Scientist: The target is an aminoglycoside phosphotransferase domain-containing protein from Actinomycetes, perhaps only one domain of it. Target sequence: MNDQLFGELLAVAASVLPGEDMDGATLARGGSHEVVLLPGRAAVRVARSPTAAAALPRRTELLRRLAGLGLPFTVPVPLSDVTEVAGRTAVALSCAAWLERTAGWEPPAA
The binder is a nanobody, numbered straight along its chain. Starting sequence: QVQLVESGGGSVQAGGSLRLSCAASGNISSLRVMGWFRQGPGKEREGVASIVTRTGTPYYTDSVKGRFTISQDNAKNTIYLQMNSLKPEDTAMYFCAGAARFGSSLMNPASYKYWGRGTQVTVSS

Modelled complex:
């Protein structure tokens, strides 16, 4: 693991979730995103490419719509706007057990 | 421990407005989400609006979108619900809720640990 990269992604996560403790943070990698995991608290998804960054707002909006439906099962809920920090595009999501185990999952394109 | 105290309820004619307040005290730095829930006669408690305290991100149930606005004042540790264009079906006991962890849904009452005692809102036709 690149310690410099992890440190950069931690700083992005801290900016997206102001005041959140980064204790216990880990890095997971998906196809389109790096994920800073705060187990049991949140996940910060950081786009790995310009293409992923360009798609992130639309994918996040799909999650917002799902969160508004009051579903009886766990889905990631956006906890922030999609934010650009230090040249990276990121968003915070609520932490779900399956997200921690499948850190690359994205909702289907609409 | 967190204590939540609602205020601002009352009676109003349809089309009117009310503003609810919820003051949080105790270990409030641990709160990550706060919200408003309501329970009407013969109905189950339902989510109305929630706010992610650290980012200000709001969520609303469909029936109140465009009419209600949730907001916060971190300096006073208070959240508000501005309720405009009130309808008789908005009549309910309104509860403030809070949680130190994000649950499965920001609109599900089971995701919230701390609760106020409620404030009554009555909308007459």
């Amino acid at each position: 693991m690149n310690d410099q990269l992890f440190g950069e992604l931690l700083a992005v996560a801290a900016s997206v979730l102001p005041g959140e403790d980064m204790d216990g943070a880990t890095l997971a990698r998906g196809g389109s995103h790096e994920v800073v995991l705060l187990p049991g608290r949140a996940a910060v998804r950081v786009a790995r490419s310009p293409t992923a960054a360009a798609a992130l707002p639309r994918r996040t909006e799909l999650l917002r719509r799902l969160a508004g439906l009051g579903l009886p099962f766990t889905v990631p809920v956006p906890l922030s706007d999609v934010t650009e920090v230090a040249g990276r595009t990121a968003v915070a999501l609520s932490c779900a057990a399956w997200l921690e185990r499948t850190a690359g999952w994205e909702p289907p394109a609409a | 421990q967190v204590q939540l105290v609602e205020s601002g309820g009352g009676s109003v004619q349809a089309g009117g407005s009310l503003r609810l307040s919820c003051a949080a005290s105790g270990n409030i730095s641990s709160l990550r989400v706060m919200g408003w829930f309501r329970q009407g006669p013969g109905k189950e408690r339902e989510g109305v609006a929630s706010i992610v305290t650290r980012t200000g991100t709001p969520y609303y149930t469909d029936s109140v979108k465009g009419r209600f606005t949730i907001s916060q004042d971190n300096a006073k540790n208070t959240i508000y619900l501005q309720m405009n264009s009130l309808k008789p079906e908005d009549t309910a006991m309104y509860f403030c809720a809070g949680a130190a962890r994000f649950g499965s849904s920001l609109m599900n009452p089971a995701s919230y640990k701390y609760w106020g005692r409620g404030t009554q809102v009555t909308v007459s036709s």
What does the site look like?

Colleague: It is mostly loops: Leu17 to Glu20, Leu71 to Phe73 and Val77 to Asp81, with helix residues such as Arg64 and Ala67 and strand residues such as Arg41 and Ala42 beside them. So it is largely nonpolar, with exposed backbone, one acid at Glu20, and basic Arg41 and Arg64. In the starting model, the binder's Arg32 (CDR1) and Arg54 (CDR2) form salt bridges with Glu20. Val52, Thr55, Thr57 and Tyr59 (CDR2) and Phe102 and Leu106 (CDR3) cover the Val77 to Ser80 stretch. Structures and verdicts alike are computed from a modelled interface, not measured.

Scientist: The first mutant pairs R101P with F102Y, both in CDR3. Arg101 only brushes the target's Gly40, while Phe102 packs against Leu79. What is the expected affinity change?

Colleague: A large increase, by prediction, so this mutant becomes the parent. Tyr102 hydrogen-bonds to Glu20 and packs on Arg41, Ala42 and Leu79. Pro101 has no steady contact, and Arg54 loses its contacts with Gly19. The likely reason is that tyrosine keeps the ring and adds a polar group for Glu20, though the two mutations aren't separated.

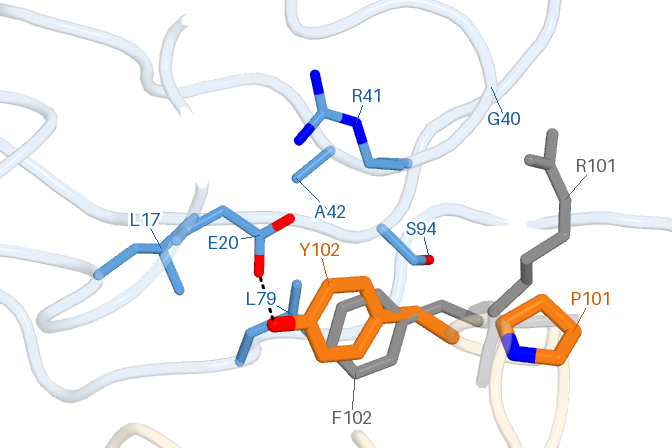
Close-up of F102Y and R101P, old side chains gray, new ones orange and target residues blue, including Glu20, Arg41, Ala42 and Leu79. Dashes in these pictures mark polar contacts in a single prediction; the discussion ignores those that don't recur across predictions.

Scientist: Now V52T with Y59K, both in CDR2. Val52 sits on Leu79; Tyr59 packs on Val77 and hydrogen-bonds to the backbone of Pro78. Does the pair reduce the binder's affinity for the target?

Colleague: Yes, it is predicted to reduce it greatly, and the parent stays. The model finds no reliable placement for this mutant, so there are no new contacts to read. Both mutations put polarity where nonpolar surface was buried, which probably costs packing; their shares can't be told apart.

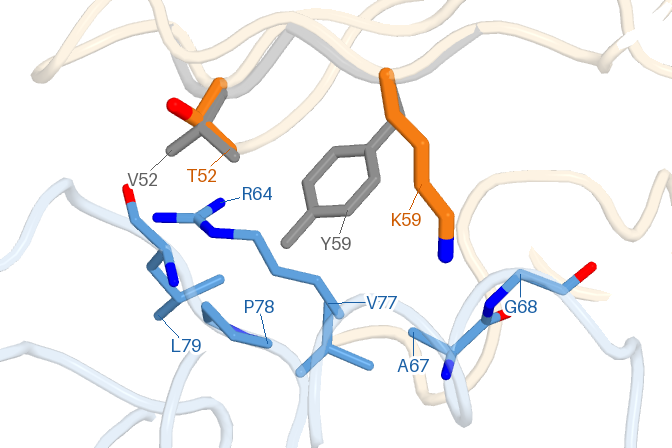
Close-up of Y59K and V52T, laid onto the earlier design's pose, near the target's Val77, Pro78 and Leu79.

Scientist: Take R54E with L106E. Arg54 packs on Glu20 and forms a salt bridge with it; Leu106, in CDR3, packs on Val77. Does this damage binding to the target?

Colleague: It does, and badly, according to the prediction. The parent is unchanged. The mutant has no trustworthy pose. Glu54 would put a negative charge near the target's negative Glu20, and Glu106 a charge near nonpolar Val77, so both look unfavorable on paper.

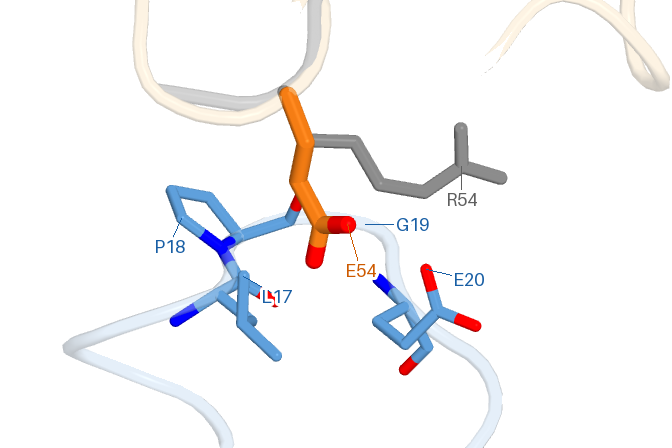
Close-up of R54E, laid onto the earlier design's pose, near the target's Pro18, Gly19 and Glu20.

Scientist: The same two positions, now R54P with L106R. The parent's contacts are as before: Arg54 with Glu20, Leu106 with Val77. Does that render the binder less effective?

Colleague: Yes, far less effective, as modelled, and the parent remains. Again no dependable pose emerges. Proline has no charge to pair with Glu20, and arginine swaps a nonpolar contact at Val77 for a charged one. Either could explain the loss.

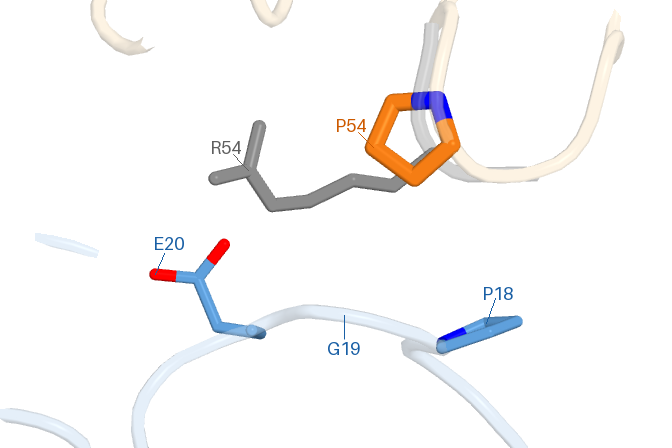
Close-up of R54P, laid onto the earlier design's pose, near the target's Pro18, Gly19 and Glu20.

Scientist: M107F is a single mutation in CDR3. Met107 has no steady contact with the target. Would the change hurt how this binder sticks?

Colleague: Yes, it's predicted to hurt, by a plain margin, so it isn't carried forward. Phe107 gains no steady contact either, but the whole pose shifts. Arg54 gives up Glu20 for the backbone of Val16, Arg32 hydrogen-bonds to the backbone of Pro18, and Tyr59 reaches Ala67. Losing the Arg54 salt bridge may be the cost; why the pose moves isn't clear from the contacts.

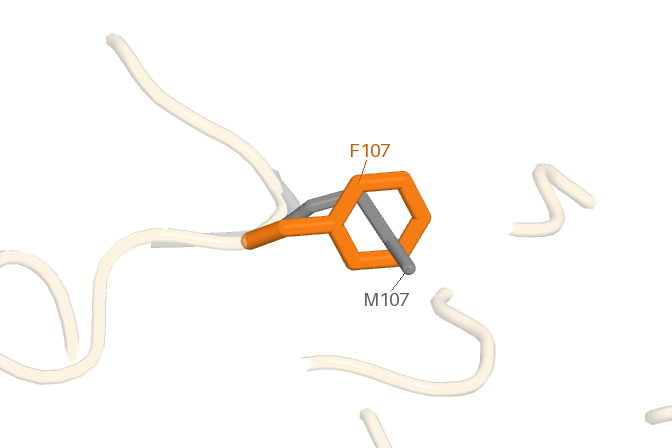
Close-up of M107F, with the old binder laid onto the new pose and no target residue close enough to be drawn.

Scientist: T57L, in CDR2. Thr57 hydrogen-bonds to the backbone of Leu79 and packs on that residue. Is this mutant an improvement over the parent?

Colleague: Yes, a plain improvement by prediction, and it becomes the new parent. Leu57 packs on Arg64, Pro78, Leu79 and Ser80, and the backbone of neighboring Pro58 hydrogen-bonds to Arg64. The threonine's hydrogen bond goes, as does Ser104's contact with Thr74. The larger nonpolar side chain probably more than repays that.

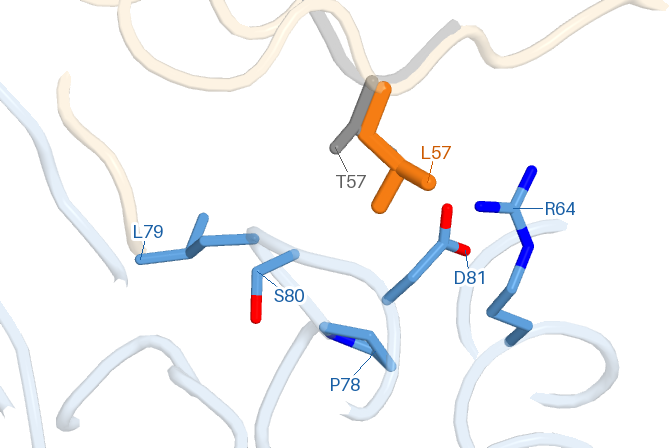
Close-up of T57L near the target's Arg64, Pro78, Leu79 and Ser80.

Scientist: V52G with L57I, then. Val52 packs on Leu79, and Leu57 has the broad contacts you just described. What affinity change is expected?

Colleague: A large decrease, so the parent holds. No confident placement comes out of the model. Glycine has no side chain to cover Leu79, a likely loss; isoleucine is as nonpolar as leucine but branched differently, and its share is unknown.

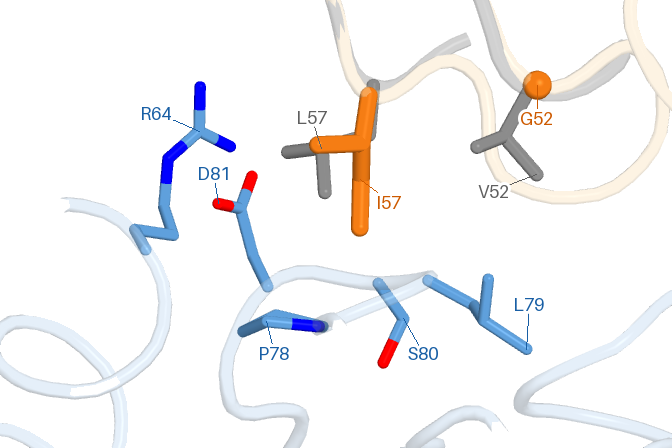
Close-up of L57I and V52G, laid onto the earlier design's pose, near the target's Arg64, Pro78, Leu79 and Ser80.

Scientist: Y59R alone. Tyr59 now packs on Arg64 and Val77 and hydrogen-bonds to the backbone of Pro78. Does Y59R reduce affinity?

Colleague: Yes, sharply, in the prediction, and the parent stays put. The mutant can't be placed with confidence. Arginine lacks the aromatic ring and brings a positive charge toward the target's own Arg64, which probably disfavors it.

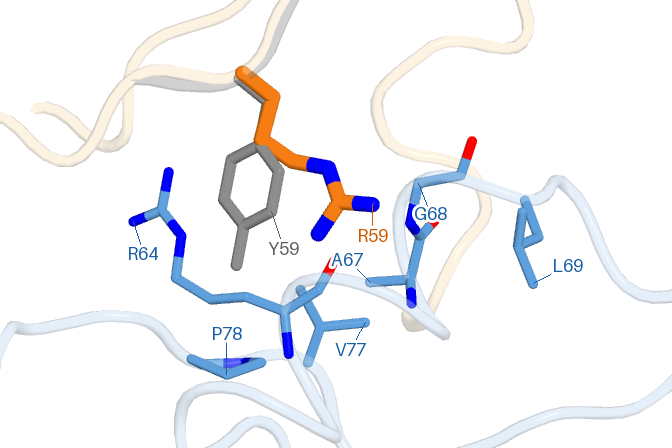
Close-up of Y59R, laid onto the earlier design's pose, near the target's Arg64, Val77 and Pro78.

Scientist: V52S with L106S. These are the side chains on Leu79 and Val77 respectively. Does the pair damage binding?

Colleague: It does, severely, as computed; the parent is kept. There is no reliable pose to inspect. Serine is smaller and more polar than valine or leucine, so nonpolar cover is probably lost at both places, in unknown proportion.

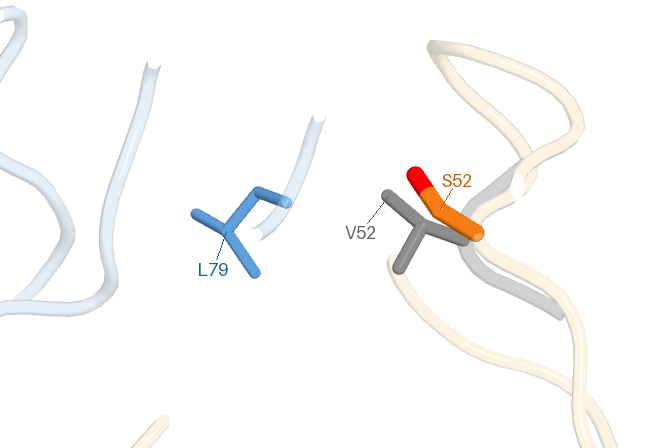
Close-up of V52S, laid onto the earlier design's pose, near the target's Leu79.

Scientist: G103D, in CDR3. Gly103 comes only marginally close to Ser94. Does the mutation render the binder less effective?

Colleague: No; it's predicted to be about equally effective, and the parent isn't replaced. The backbone of Asp103 hydrogen-bonds to Ser94, and Ser104 regains its contact with Thr74. The aspartate side chain itself shows no contact, which may be why so little changes.

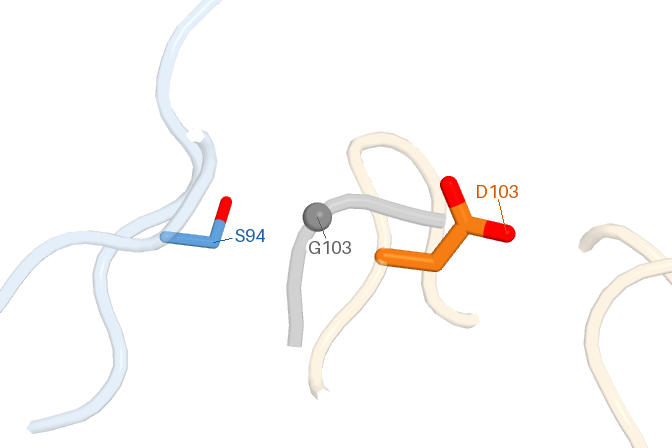
Close-up of G103D near the target's Ser94.

Scientist: Y59M returns to the tyrosine that touches Arg64, Val77 and the backbone of Pro78. Would methionine there hurt how the binder sticks?

Colleague: Yes, it's expected to hurt plainly, so the parent continues. Met59 keeps only a marginal contact with Arg64. Methionine is nonpolar but has neither the ring nor the hydroxyl, so nonpolar character alone seems not to be enough here.

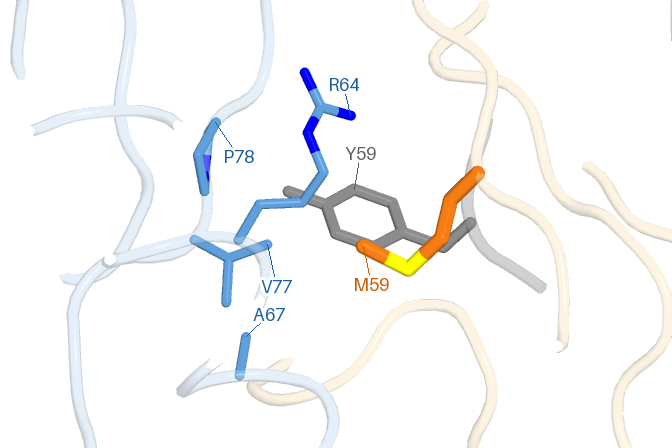
Close-up of Y59M near the target's Arg64, Ala67, Val77 and Pro78.

Scientist: Y59N with Y102K. Tyr59 has the contacts just named; Tyr102 hydrogen-bonds to Glu20 and packs on Ala42 and Leu79. Is the mutant an improvement over the parent?

Colleague: No, it's a big step backward by prediction, and the parent stands. The model settles on no dependable pose. Both mutations remove an aromatic ring, a probable loss of packing. Lysine's charge could suit Glu20, but any such benefit doesn't rescue the pair.

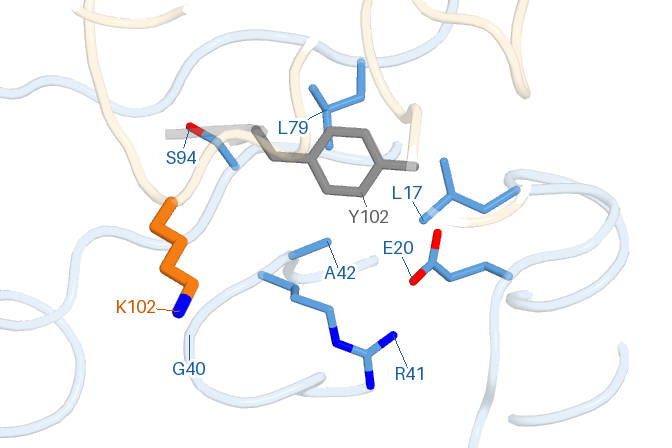
Close-up of Y102K, laid onto the earlier design's pose, near the target's Glu20, Arg41, Ala42 and Leu79.

Scientist: T55Y in CDR2 with A110S in CDR3. Thr55 hydrogen-bonds to the backbone of Leu79 and packs on Leu79 and Ser80; Ala110 has no steady contact. What is the expected affinity change?

Colleague: A large decrease, leaving the parent as it was. The new side chains have no confident placement. Tyrosine is much bulkier than threonine, so crowding is a reasonable guess, though A110S isn't tested apart from it.

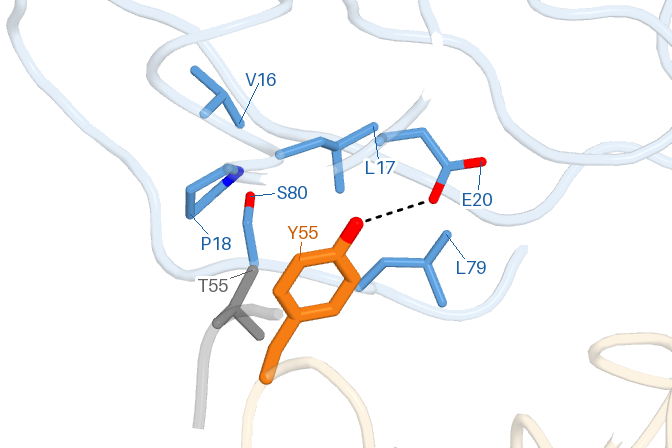
Close-up of T55Y near the target's Leu17, Pro18, Leu79 and Ser80.

Scientist: S105R with M107F, both in CDR3. Neither Ser105 nor Met107 has a steady contact in the parent. Does this pair reduce affinity?

Colleague: No, it's predicted to raise it plainly, and this mutant becomes the parent. Arg105 hydrogen-bonds to the backbone of Leu71 and Pro72 and packs on Pro72; Phe107 only skims Gly68. The long, polar arginine probably helps by reaching that loop. M107F alone looked unfavorable in an earlier parent, but S105R is never tested alone, so the credit stays shared.

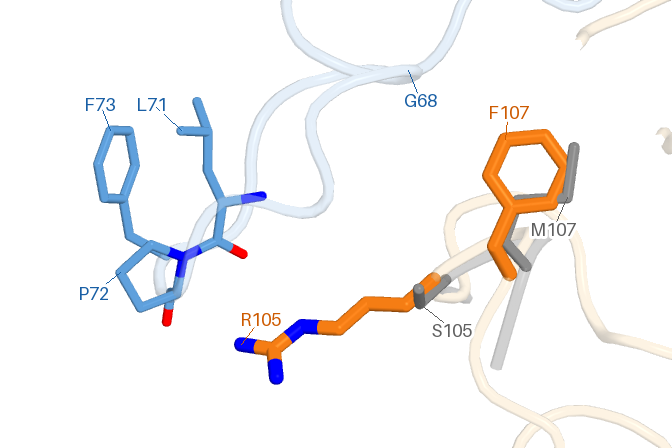
Close-up of S105R and M107F near the target's Gly68, Leu71, Pro72 and Phe73.

Scientist: R54K with F107M. Arg54 packs on Gly19 and Glu20 and holds the salt bridge with Glu20; Phe107 has that slight contact with Gly68. Does the pair damage binding?

Colleague: It does, plainly, in the prediction, so the parent is retained. Lys54 packs on Gly19 and hydrogen-bonds to its backbone, but the salt bridge is gone. Met107 has no steady contact, and Arg105 loses its contacts with Pro72. The lost charge pairing is a likely factor, not an isolated one.

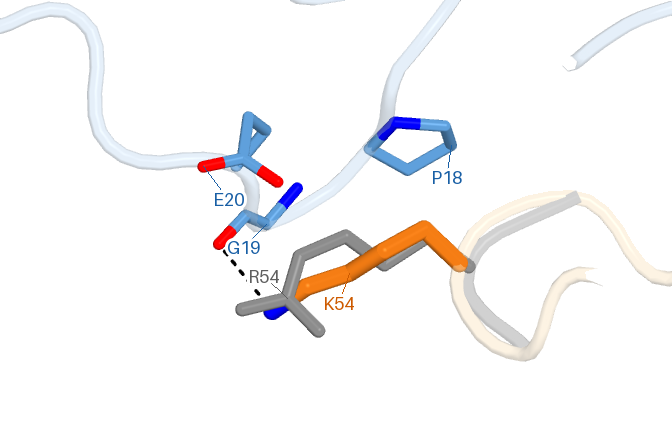
Close-up of R54K near the target's Pro18, Gly19 and Glu20.

Scientist: L57S, by itself. Leu57 packs on Arg64, Pro78, Leu79 and Ser80. Does serine render the binder less effective?

Colleague: Yes, far less effective, as modelled; the parent keeps its leucine. Ser57 makes only faint contact with Arg64, Leu79 and Ser80. Pro58's backbone hydrogen bond to Arg64 disappears, as does Arg105's packing on Pro72. A small polar side chain probably can't replace leucine's nonpolar cover.

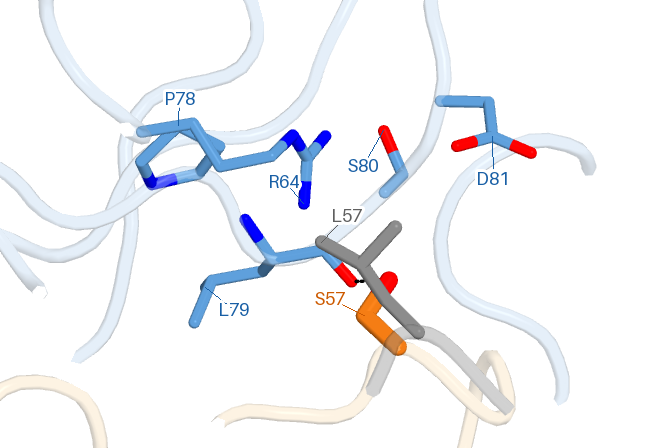
Close-up of L57S near the target's Arg64, Pro78, Leu79 and Ser80.

Scientist: T55I with P58L, both in CDR2. Thr55 bonds to the backbone of Leu79 and packs on Leu79 and Ser80; the backbone of Pro58 bonds to Arg64. Would this hurt how the binder sticks?

Colleague: Yes, it's predicted to hurt a great deal, and the parent carries on. No trustworthy pose is available. Isoleucine can't make threonine's side-chain hydrogen bond, a plausible part of the loss; the effect of P58L can't be separated.

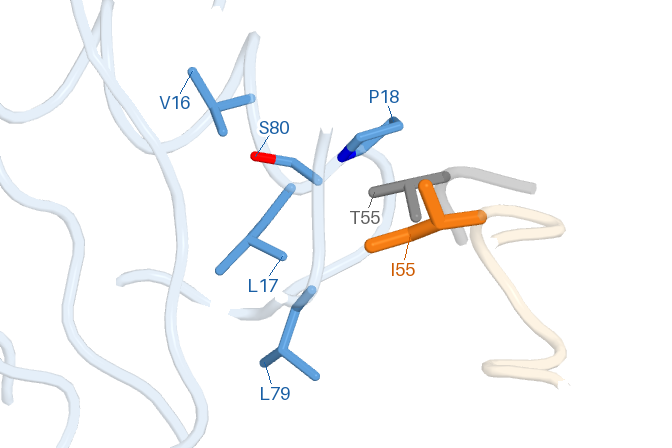
Close-up of T55I near the target's Leu17, Pro18, Leu79 and Ser80.

Scientist: V52Y with T55V. Val52 packs on Leu79, and Thr55 still has its contacts with Leu79 and Ser80. Is it an improvement over the parent?

Colleague: No, it's far worse by prediction, so the parent is unchanged. Tyr52 packs on Val77 and Leu79, but Val55 touches only Ser80. Arg54 swaps its packing on Gly19 and Glu20 for a hydrogen bond to Gly19's backbone, Ser104 hydrogen-bonds to Ser94, and Arg105 loses its packing on Pro72. Valine's lack of a hydroxyl probably contributes, since the bond to Leu79 is lost.

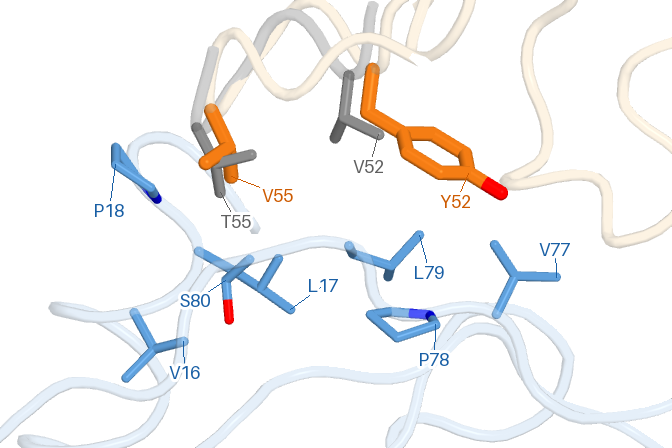
Close-up of T55V and V52Y near the target's Val77, Pro78, Leu79 and Ser80.

Scientist: R54F alone. Arg54 packs on Gly19 and Glu20 and forms the salt bridge. What affinity change is expected?

Colleague: A plain decrease, and the parent stays. Phe54 packs on Pro18, Gly19 and Glu20, and Thr55 picks up Leu17. Even with that packing, an uncharged ring can't form a salt bridge with Glu20, which is the likely cost.

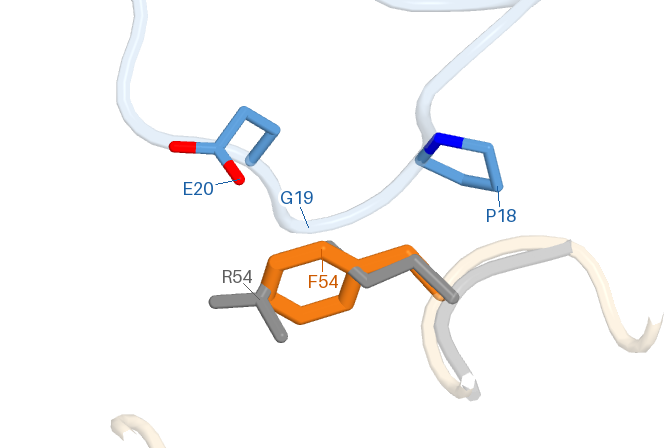
Close-up of R54F near the target's Pro18, Gly19 and Glu20.

Scientist: Which design is best overall, then?

Colleague: The parent that came from S105R with M107F. It carries R101P, F102Y, T57L, S105R and M107F, and is predicted to bind far better than the start, with a confidently modelled interface. Final sequence: QVQLVESGGGSVQAGGSLRLSCAASGNISSLRVMGWFRQGPGKEREGVASIVTRTGLPYYTDSVKGRFTISQDNAKNTIYLQMNSLKPEDTAMYFCAGAAPYGSRLFNPASYKYWGRGTQVTVSS

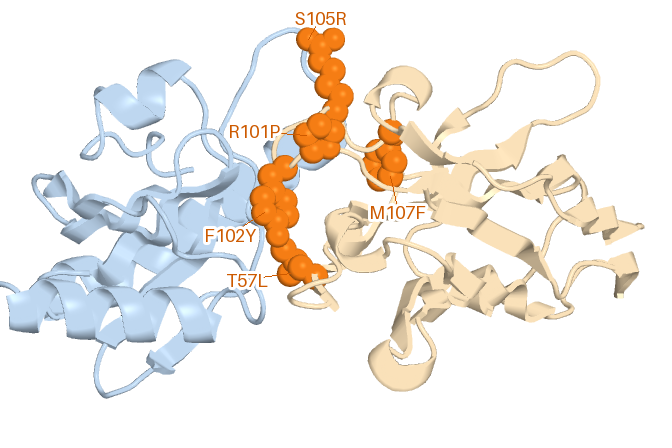
The whole final complex, target pale blue and binder pale orange, with the side chains that differ from the start as orange spheres.

Scientist: So what does this target want from a binder?

Colleague: The predictions favor a positive charge facing Glu20, with arginine at 54: lysine, phenylalanine, proline and glutamate all fare worse there, though only phenylalanine is tested alone. Arg32 shares that salt bridge but is never varied.

Against the Val77 to Ser80 stretch, they favor leucine at 57, where serine alone costs a lot, and tyrosine at 59, where methionine and arginine each fail alone. Threonine at 55 and valine at 52 also look worth keeping, as does leucine at 106, but their replacements are tested only in pairs.

In CDR3, tyrosine at 102 seems to suit Glu20 and Leu79 together, and arginine at 105 seems to suit the backbone of Leu71 and Pro72; both arrive with a partner mutation, so that credit is provisional. Position 103 appears tolerant of aspartate, and phenylalanine at 107 is unsettled.

What to avoid, on these predictions, is negative charge near Glu20, small or polar side chains in place of the nonpolar ones over Leu79, and trading away Tyr59's ring and hydroxyl.